A helical surface that mixes exposed hydrophobic side chains with lysines, histidines and a glutamate posed a double problem: a binder had to cover the nonpolar parts while accommodating the polar groups beside them. The site belonged to a YCII-related domain-containing protein from Candidatus Roizmanbacteria, and the binder was a 74-residue minibinder. All structures and outcomes were computed by a predictive model, not measured in an assay.

Target sequence, possibly a single domain: MKYFVITYIHADIVGWKKYLPTHVFYLHKLSENGTLVISGPFISTPHKSAMFILLTDSQEKAIKLIKKDPLMIHGLVSEYTIAEWNPIFGAFELKKNK

Starting binder: SIEDYIPILLEMKAYPDYEKIFEKMSIEMQRFVIEILREIPEKAPESKKEYIDLAKKLLAEFEKILAEAEAAAQ

Backbone model:
């Protein structure tokens, strides 16, 4: 299992806000099975944006999961990034096997 | 448009535990979900009656959950 840090940018604020409930439902599903580690918005950024961390076997599996996100399906993610992340220090390392 | 809100309704209803998911949301998010779902019975044409009925059912369930959450916060 590997950690992947994903960021989203949302250019369409009206559309993003409309579909946010379905995104929250999807994130809840991923959280229940331990796939979603953490999620939250960036603060004081030029565009509406957020970061979340997935725990999956591969980058390919992480990308498949984000393609099922309602925000992605409905074209509300104008840009995204993905990077494998190796947590080394801090309180988070105590949770990486969930 | 109303075509956007019907997919939102169906996507939420597809989760077997959608009521528990809604209950775990913040009160602010619960109010927002209800606001979004109310668009369907308020604006949908009669040809969409099955979705109007489904939206009314979810709204009744969600409004009860919100009322309990607001009472607990008092």
């Amino acid at each position: 299992m590997k950690y992947f840090v994903i960021t989203y940018i949302h250019a369409d604020i009206v559309g993003w806000k409309k579909y946010l409930p379905t995104h929250v439902f999807y994130l809840h599903k991923l959280s229940e099975n331990g796939t979603l580690v953490i999620s939250g918005p960036f603060i004081s950024t030029p565009h509406k944006s957020a970061m979340f961390i997935l725990l999956t076997d591969s980058q390919e599996k992480a990308i498949k999961l984000i393609k099922k996100d309602p925000l992605m399906i409905h074209g509300l993610v104008s840009e995204y990034t993905i990077a494998e992340w190796n947590p080394i220090f801090g309180a988070f390392e105590l949770k990486k096997n969930k | 448009s109303i075509e956007d809100y019907i997919p939102i309704l169906l996507e939420m209803k597809a989760y077997p535990d959608y009521e528990k998911i809604f209950e775990k949301m913040s009160i602010e998010m619960q109010r927002f979900v209800i606001e979004i779902l109310r668009e369907i019975p308020e604006k949908a044409p009669e040809s969409k009656k099955e979705y109007i009925d489904l939206a009314k059912k979810l709204l009744a369930e969600f409004e009860k959950i919100l009322a309990e959450a607001e009472a607990a916060a008092q």

At the outset, the binder's first helix lay against target Lys18, Tyr19, Thr22 and His74. Its second helix and neighboring loops gathered around target Phe25, and its third helix covered target Lys17, Leu20 and Pro21. This design was the initial baseline, and each candidate was made from, and compared with, the best design so far.

Tyrosine in place of binder Met12 was predicted to destabilize the complex. The methionine had packed from the first helix against target Phe25, whereas the candidate had no reliable docked model. A rigid ring may have fitted poorly where a flexible chain had sat.

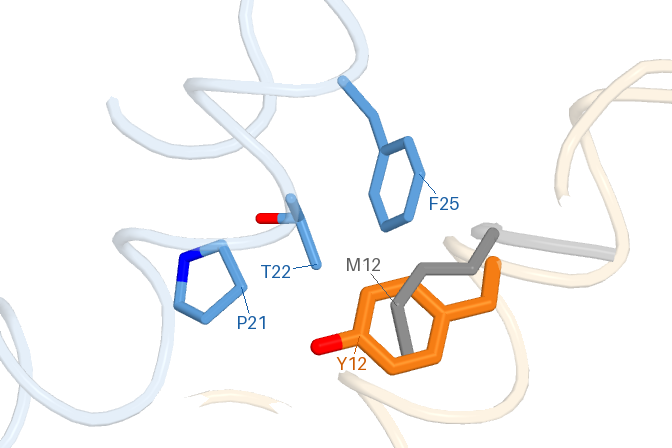
Tyrosine in place of Met12 near target Pro21, Thr22 and Phe25, with the old side chain gray, the new one orange and target residues blue. Each close-up shows one of several predicted models, with close polar atoms joined by dashes; only those that persist from model to model count as bonds in the text.

Valine in place of binder Phe22, in the second helix, left predicted binding essentially unchanged. The phenylalanine had only grazed target Phe25, and the valine packed against it, but closer contact brought no evident gain. The baseline kept phenylalanine.

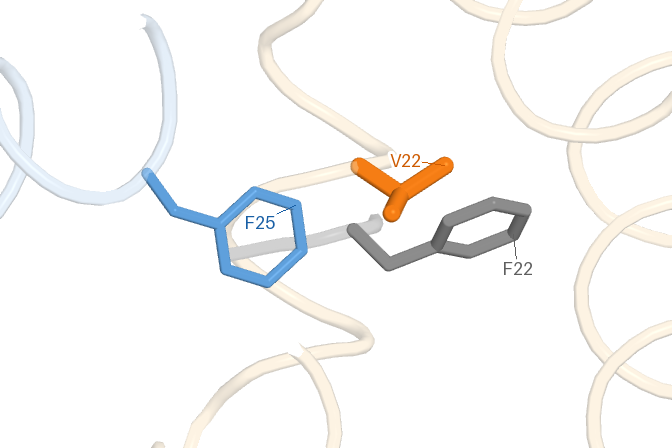
Valine in place of Phe22 beside target Phe25.

With tyrosine in place of binder Phe32, predicted binding improved. The third-helix ring still rested on target Lys17 and Pro21, and the tyrosine added a hydrogen bond to the Lys17 backbone, a plausible source of the gain. This candidate became the baseline.

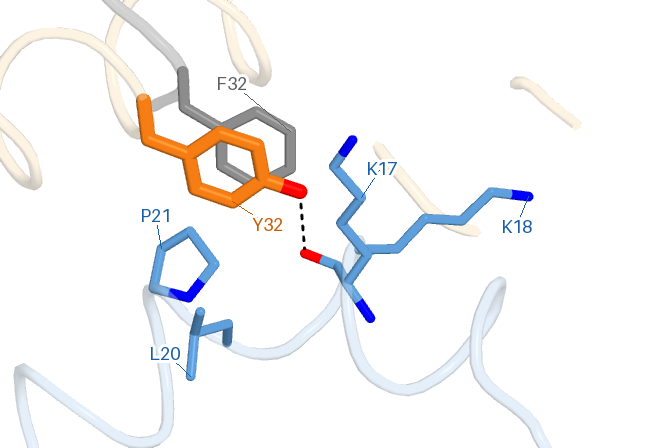
Tyrosine in place of Phe32 among target Lys17, Lys18, Leu20 and Pro21.

Glutamate in place of binder Tyr5, lysine in place of Glu11, phenylalanine in place of Met12 and glutamate in place of Asp17 together reduced predicted binding sharply. In that order, the old residues had packed on target Lys18, hydrogen-bonded to His74, packed on Phe25 and formed a salt bridge with Lys29. No credible pose emerged, and no single edit could be blamed.

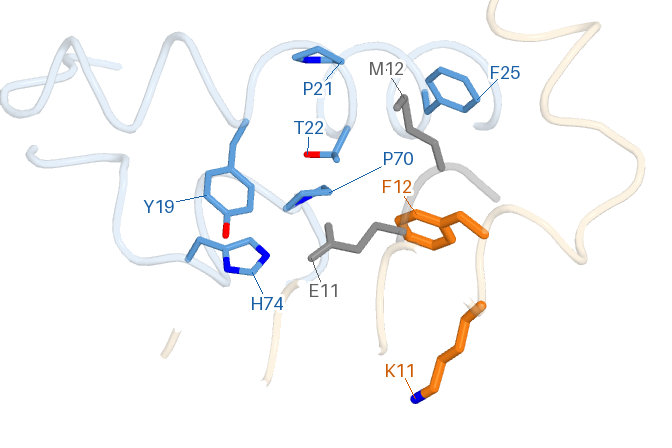
Phenylalanine in place of Met12 and lysine in place of Glu11, laid onto the earlier pose near target Thr22, Phe25 and His74.

Glutamate in place of binder Lys24 was predicted to destabilize the complex. The second-helix lysine had lain against target His28. The binder now docked differently, with the glutamate packing on and hydrogen-bonding to target Tyr19. Reversing the charge may have disfavored the original arrangement.

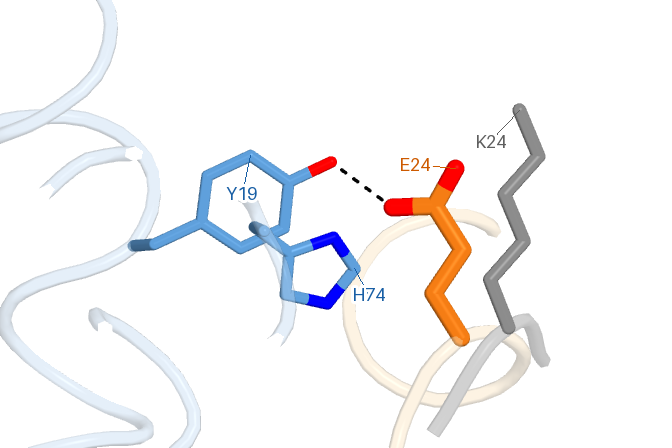
Glutamate in place of Lys24 near target Tyr19 and His74, with the old binder laid onto the new pose.

A candidate with asparagine in place of binder Ile8, lysine in place of Glu11, valine in place of Met12 and glutamine in place of Asp17 showed greatly reduced predicted binding. Ile8 had packed against target Lys18, Tyr19 and Thr22, so the edits altered both nonpolar packing and the acidic partners of His74 and Lys29. The model found no dependable placement, and their effects could not be separated.

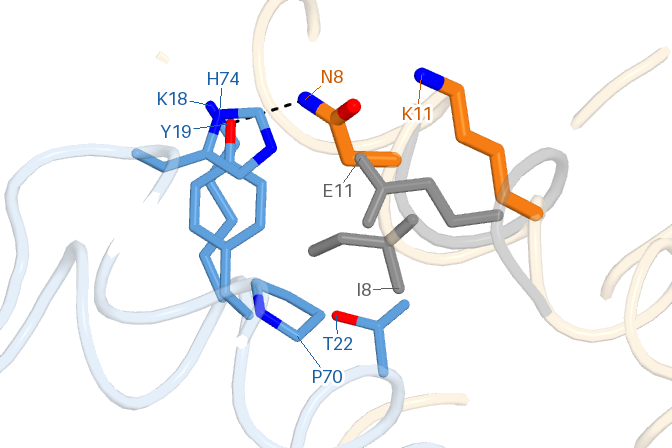
Asparagine in place of Ile8 and lysine in place of Glu11 near target Lys18, Tyr19, Thr22 and His74.

Tyrosine in place of binder Phe22 was predicted to stabilize the complex. Either ring only skimmed target Phe25. Elsewhere, binder Met29 gained packing on target Pro21, while binder Tyr18 drew back from Phe25, so the benefit may have been indirect. The new baseline carried both Tyr22 and Tyr32.

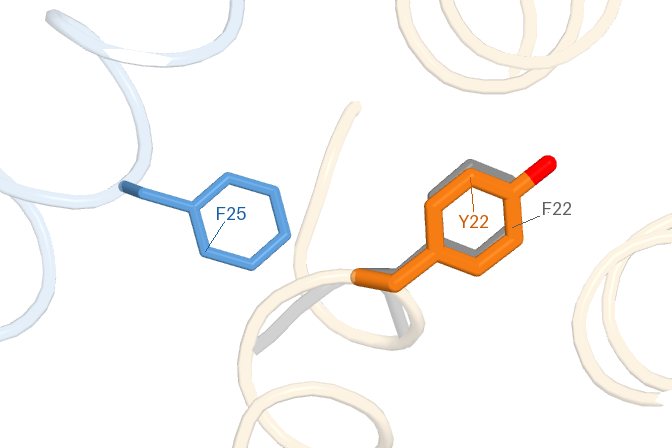
Tyrosine in place of Phe22 beside target Phe25.

Predicted binding fell steeply with glutamate in place of binder Tyr32. The tyrosine had supplied a hydrogen bond to the target Lys17 backbone and packing on Lys17 and Pro21; the candidate could not be placed with confidence. Despite the nearby lysines, a carboxylate was apparently no substitute for a ring.

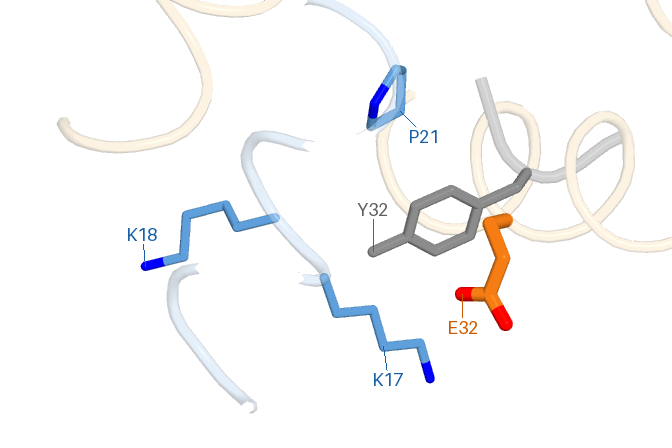
Glutamate in place of Tyr32 near target Lys17, Lys18 and Pro21.

Asparagine in place of binder Tyr18, in the second helix, was predicted to destabilize the complex strongly. It packed on target Phe25, which the tyrosine had merely brushed. However, target Lys29 lost its salt bridge with binder Asp17 and its packing with binder Ile21, which probably mattered more.

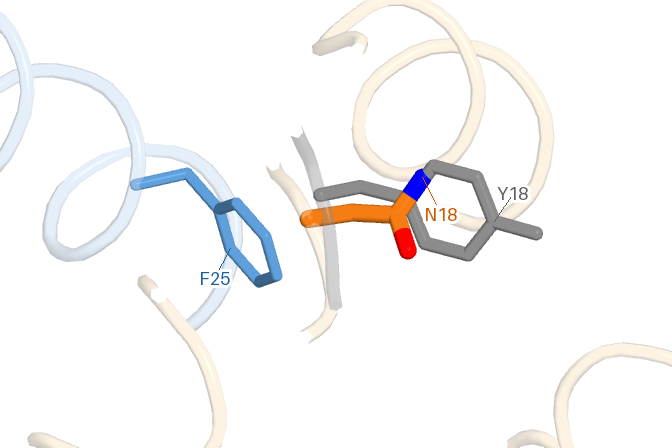
Asparagine in place of Tyr18 beside target Phe25.

Phenylalanine in place of binder Tyr32, a reversal of the earlier edit, reduced predicted binding. Packing on target Lys17 and Pro21 survived, but the backbone hydrogen bond disappeared, supporting a contribution from the hydroxyl in this baseline.

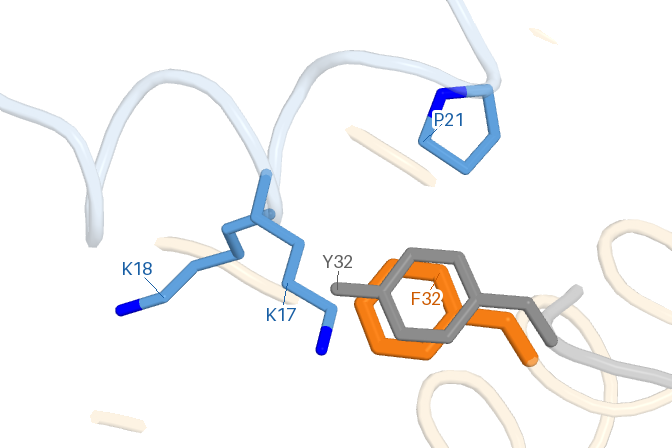
Phenylalanine in place of Tyr32 near target Lys17, Lys18 and Pro21.

For glutamine in place of binder Asp17, predicted binding was much reduced. This loop aspartate had paired with target Lys29 while lying close to the like-charged Glu32. The neutral glutamine made only glancing contact with Glu32 and lost the salt bridge, and binder Ile21 also left Lys29. The attraction seemed to have outweighed the repulsion.

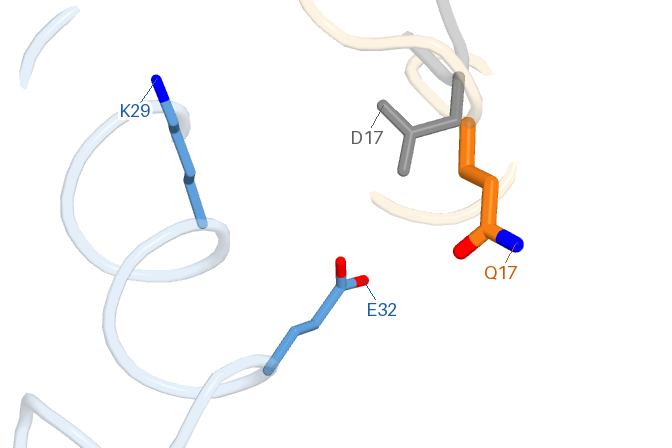
Glutamine in place of Asp17 near target Lys29 and Glu32.

Phenylalanine in place of binder Met12, glutamate in place of Ile21, leucine in place of Tyr22 and leucine in place of Met29 were together predicted to destabilize the complex severely. The first three positions had bordered target Phe25, with Ile21 also reaching His28 and Lys29, while Met29 had covered Leu20 and Pro21. A charge amid nonpolar packing could have been costly, but without a trustworthy pose the cause remained open.

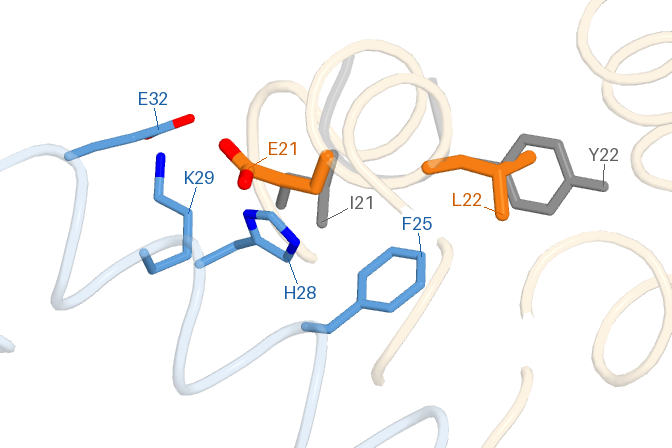
Glutamate in place of Ile21 and leucine in place of Tyr22, laid onto the earlier pose near target Phe25, His28, Lys29 and Glu32.

Combining glycine in place of binder Pro7, tryptophan in place of Tyr15, asparagine in place of Asp17 and serine in place of Tyr22 greatly reduced predicted binding. Pro7 and Tyr22 had made marginal contact with target Tyr19 and Phe25, respectively, and the loop residue Tyr15 had packed on Phe25 and Lys29. No convincing complex was modelled. Neutralizing Asp17 was one possible cause among several.

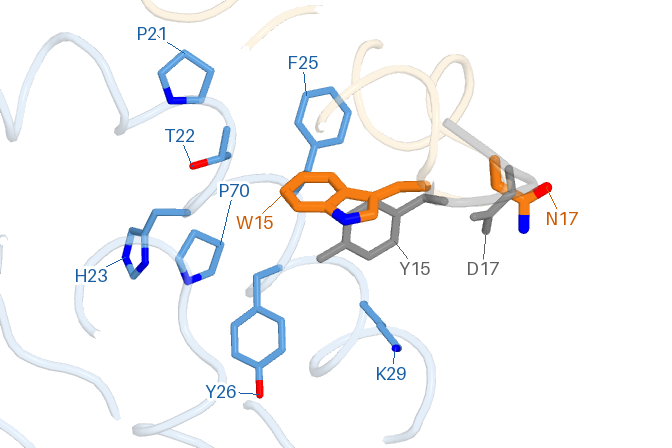
Tryptophan in place of Tyr15 and asparagine in place of Asp17 near target Phe25, Tyr26 and Lys29.

Aspartate in place of binder Glu11 caused a large drop in predicted binding. The shorter acid kept the hydrogen bond to target His74 but packed against Thr22 instead of the histidine. This modest shift did not explain the size of the loss.

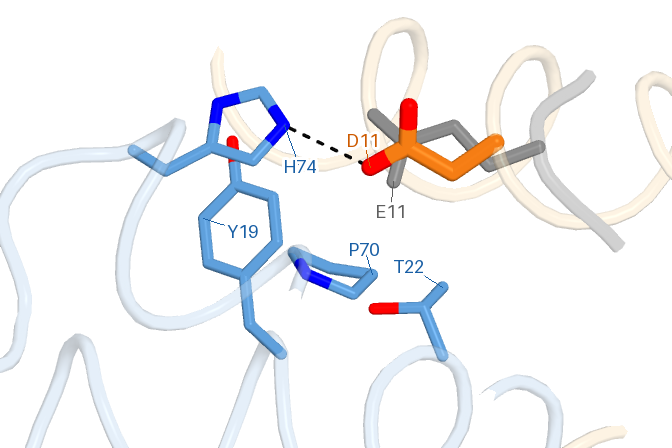
Aspartate in place of Glu11 near target Tyr19, Thr22, Pro70 and His74.

Proline in place of binder Glu11 was predicted to destabilize the complex markedly. It packed on target Thr22 and Phe25 but gave up the His74 hydrogen bond. Binder Tyr5 and Ile8 left target Lys18, Ile8 traded Tyr19 for Pro21, and binder Pro7 settled on Tyr19. Lacking a backbone NH, proline may have distorted the first helix.

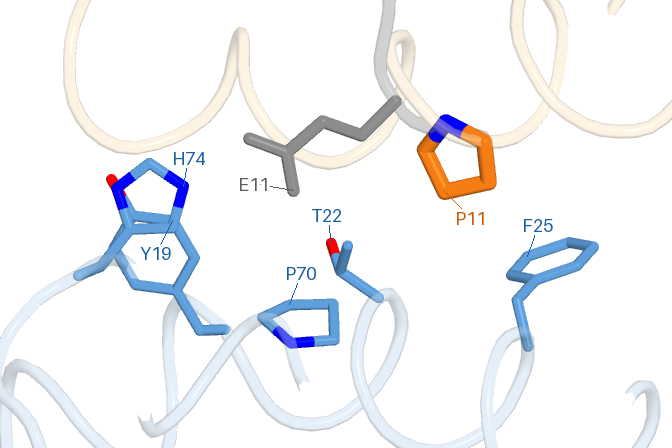
Proline in place of Glu11 near target Thr22, Phe25 and His74.

With threonine in place of binder Ile8, predicted binding was reduced. Packing moved from target Lys18 and Tyr19 to Pro21, while Thr22 stayed in contact. A new hydrogen bond to the Lys18 backbone, and added packing of binder Tyr32 on target Leu20, apparently did not repay the loss of the larger nonpolar side chain.

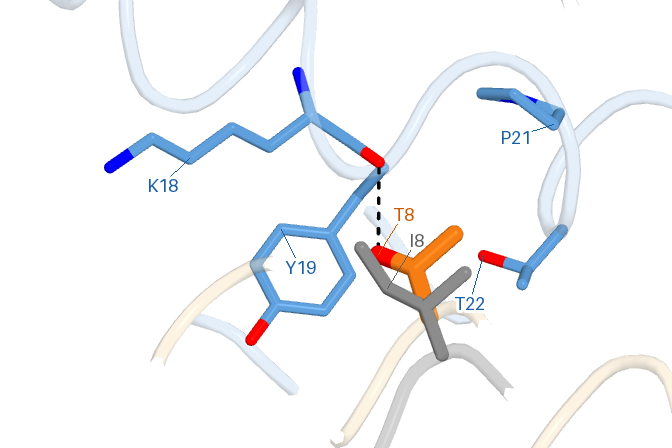
Threonine in place of Ile8 among target Lys18, Tyr19, Pro21 and Thr22.

Asparagine in place of binder Lys24 was predicted to destabilize the complex. In this baseline the lysine both packed on target His28 and formed a salt bridge with Glu32. Asparagine kept only the packing, and binder Met29 lost contact with target Pro21. Together with the glutamate result, this suggested a preference for positive charge here.

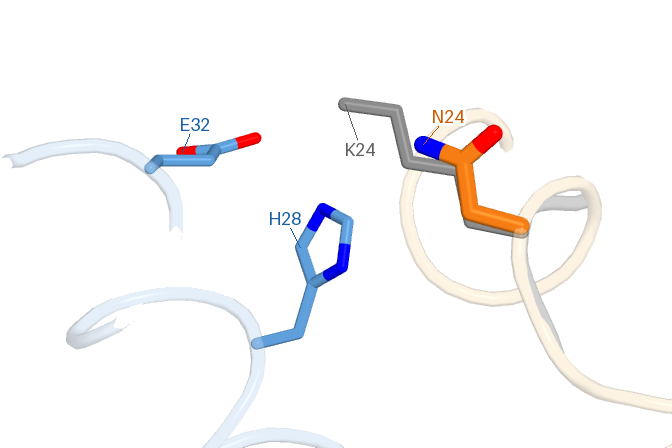
Asparagine in place of Lys24 near target His28 and Glu32.

Aspartate in place of binder Tyr5, aspartate in place of Glu11, asparagine in place of Tyr18 and leucine in place of Ile21 together improved predicted binding greatly. Asp5 replaced packing on target Lys18 with a salt bridge, while binder Asp4 lost its own bridge to that lysine and hydrogen-bonded to Tyr19. Asp11 kept the His74 hydrogen bond and packed on Thr22. Asn18 packed on Phe25, and Leu21 held Phe25 and Lys29 but not His28.

Elsewhere, the binder's Ser1 backbone hydrogen-bonded to target Lys18 and binder Pro7 packed on Tyr19, while binder Tyr32 lost its hydrogen bond. Asp11 and Asn18 had each been strongly unfavorable alone, so their effects evidently depended on context, and no single edit could be credited. All four were carried forward.

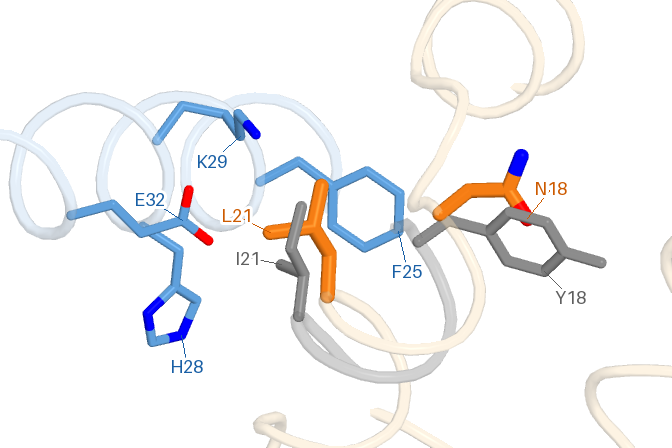
Leucine in place of Ile21 and asparagine in place of Tyr18 near target Phe25, His28, Lys29 and Glu32.

That candidate, which also carried Tyr22 and Tyr32, was the best overall, with a confidently modelled interface and predicted binding far above that of the starting design.

Final binder: SIEDDIPILLDMKAYPDNEKLYEKMSIEMQRYVIEILREIPEKAPESKKEYIDLAKKLLAEFEKILAEAEAAAQ

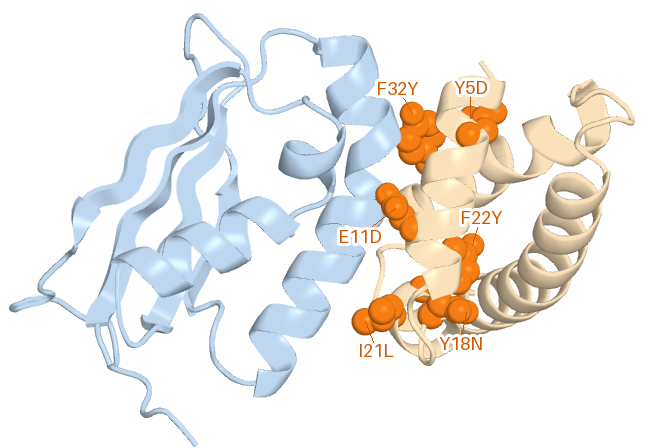
The whole final complex, with the target pale blue, the binder pale orange and side chains that differ from the start as orange spheres.

The predictions favored nonpolar cover over target Pro21 and Phe25, supplied by binder Met12, Tyr15, Leu21, Met25, Met29 and Val33, though most of these were never edited singly. They also favored isoleucine at binder position 8, against target Lys18, Tyr19 and Thr22, and tyrosine at positions 22 and 32. The ring at 32 remained on target Lys17 and Pro21 even when its hydrogen bond was gone.

Around this core, the predictions favored complementary charges: binder Asp17 for target Lys29, binder Lys24 for target Glu32, and acids near target Lys18, where binder Asp5 and Glu39 formed salt bridges. An acid at binder position 11 served target His74, but aspartate there, like asparagine at 18, was favored only within the combined edits. Changes to avoid were neutralizing binder Asp17, removing the positive charge at 24, and placing threonine at 8, proline at 11, tyrosine at 12 or glutamate at 32.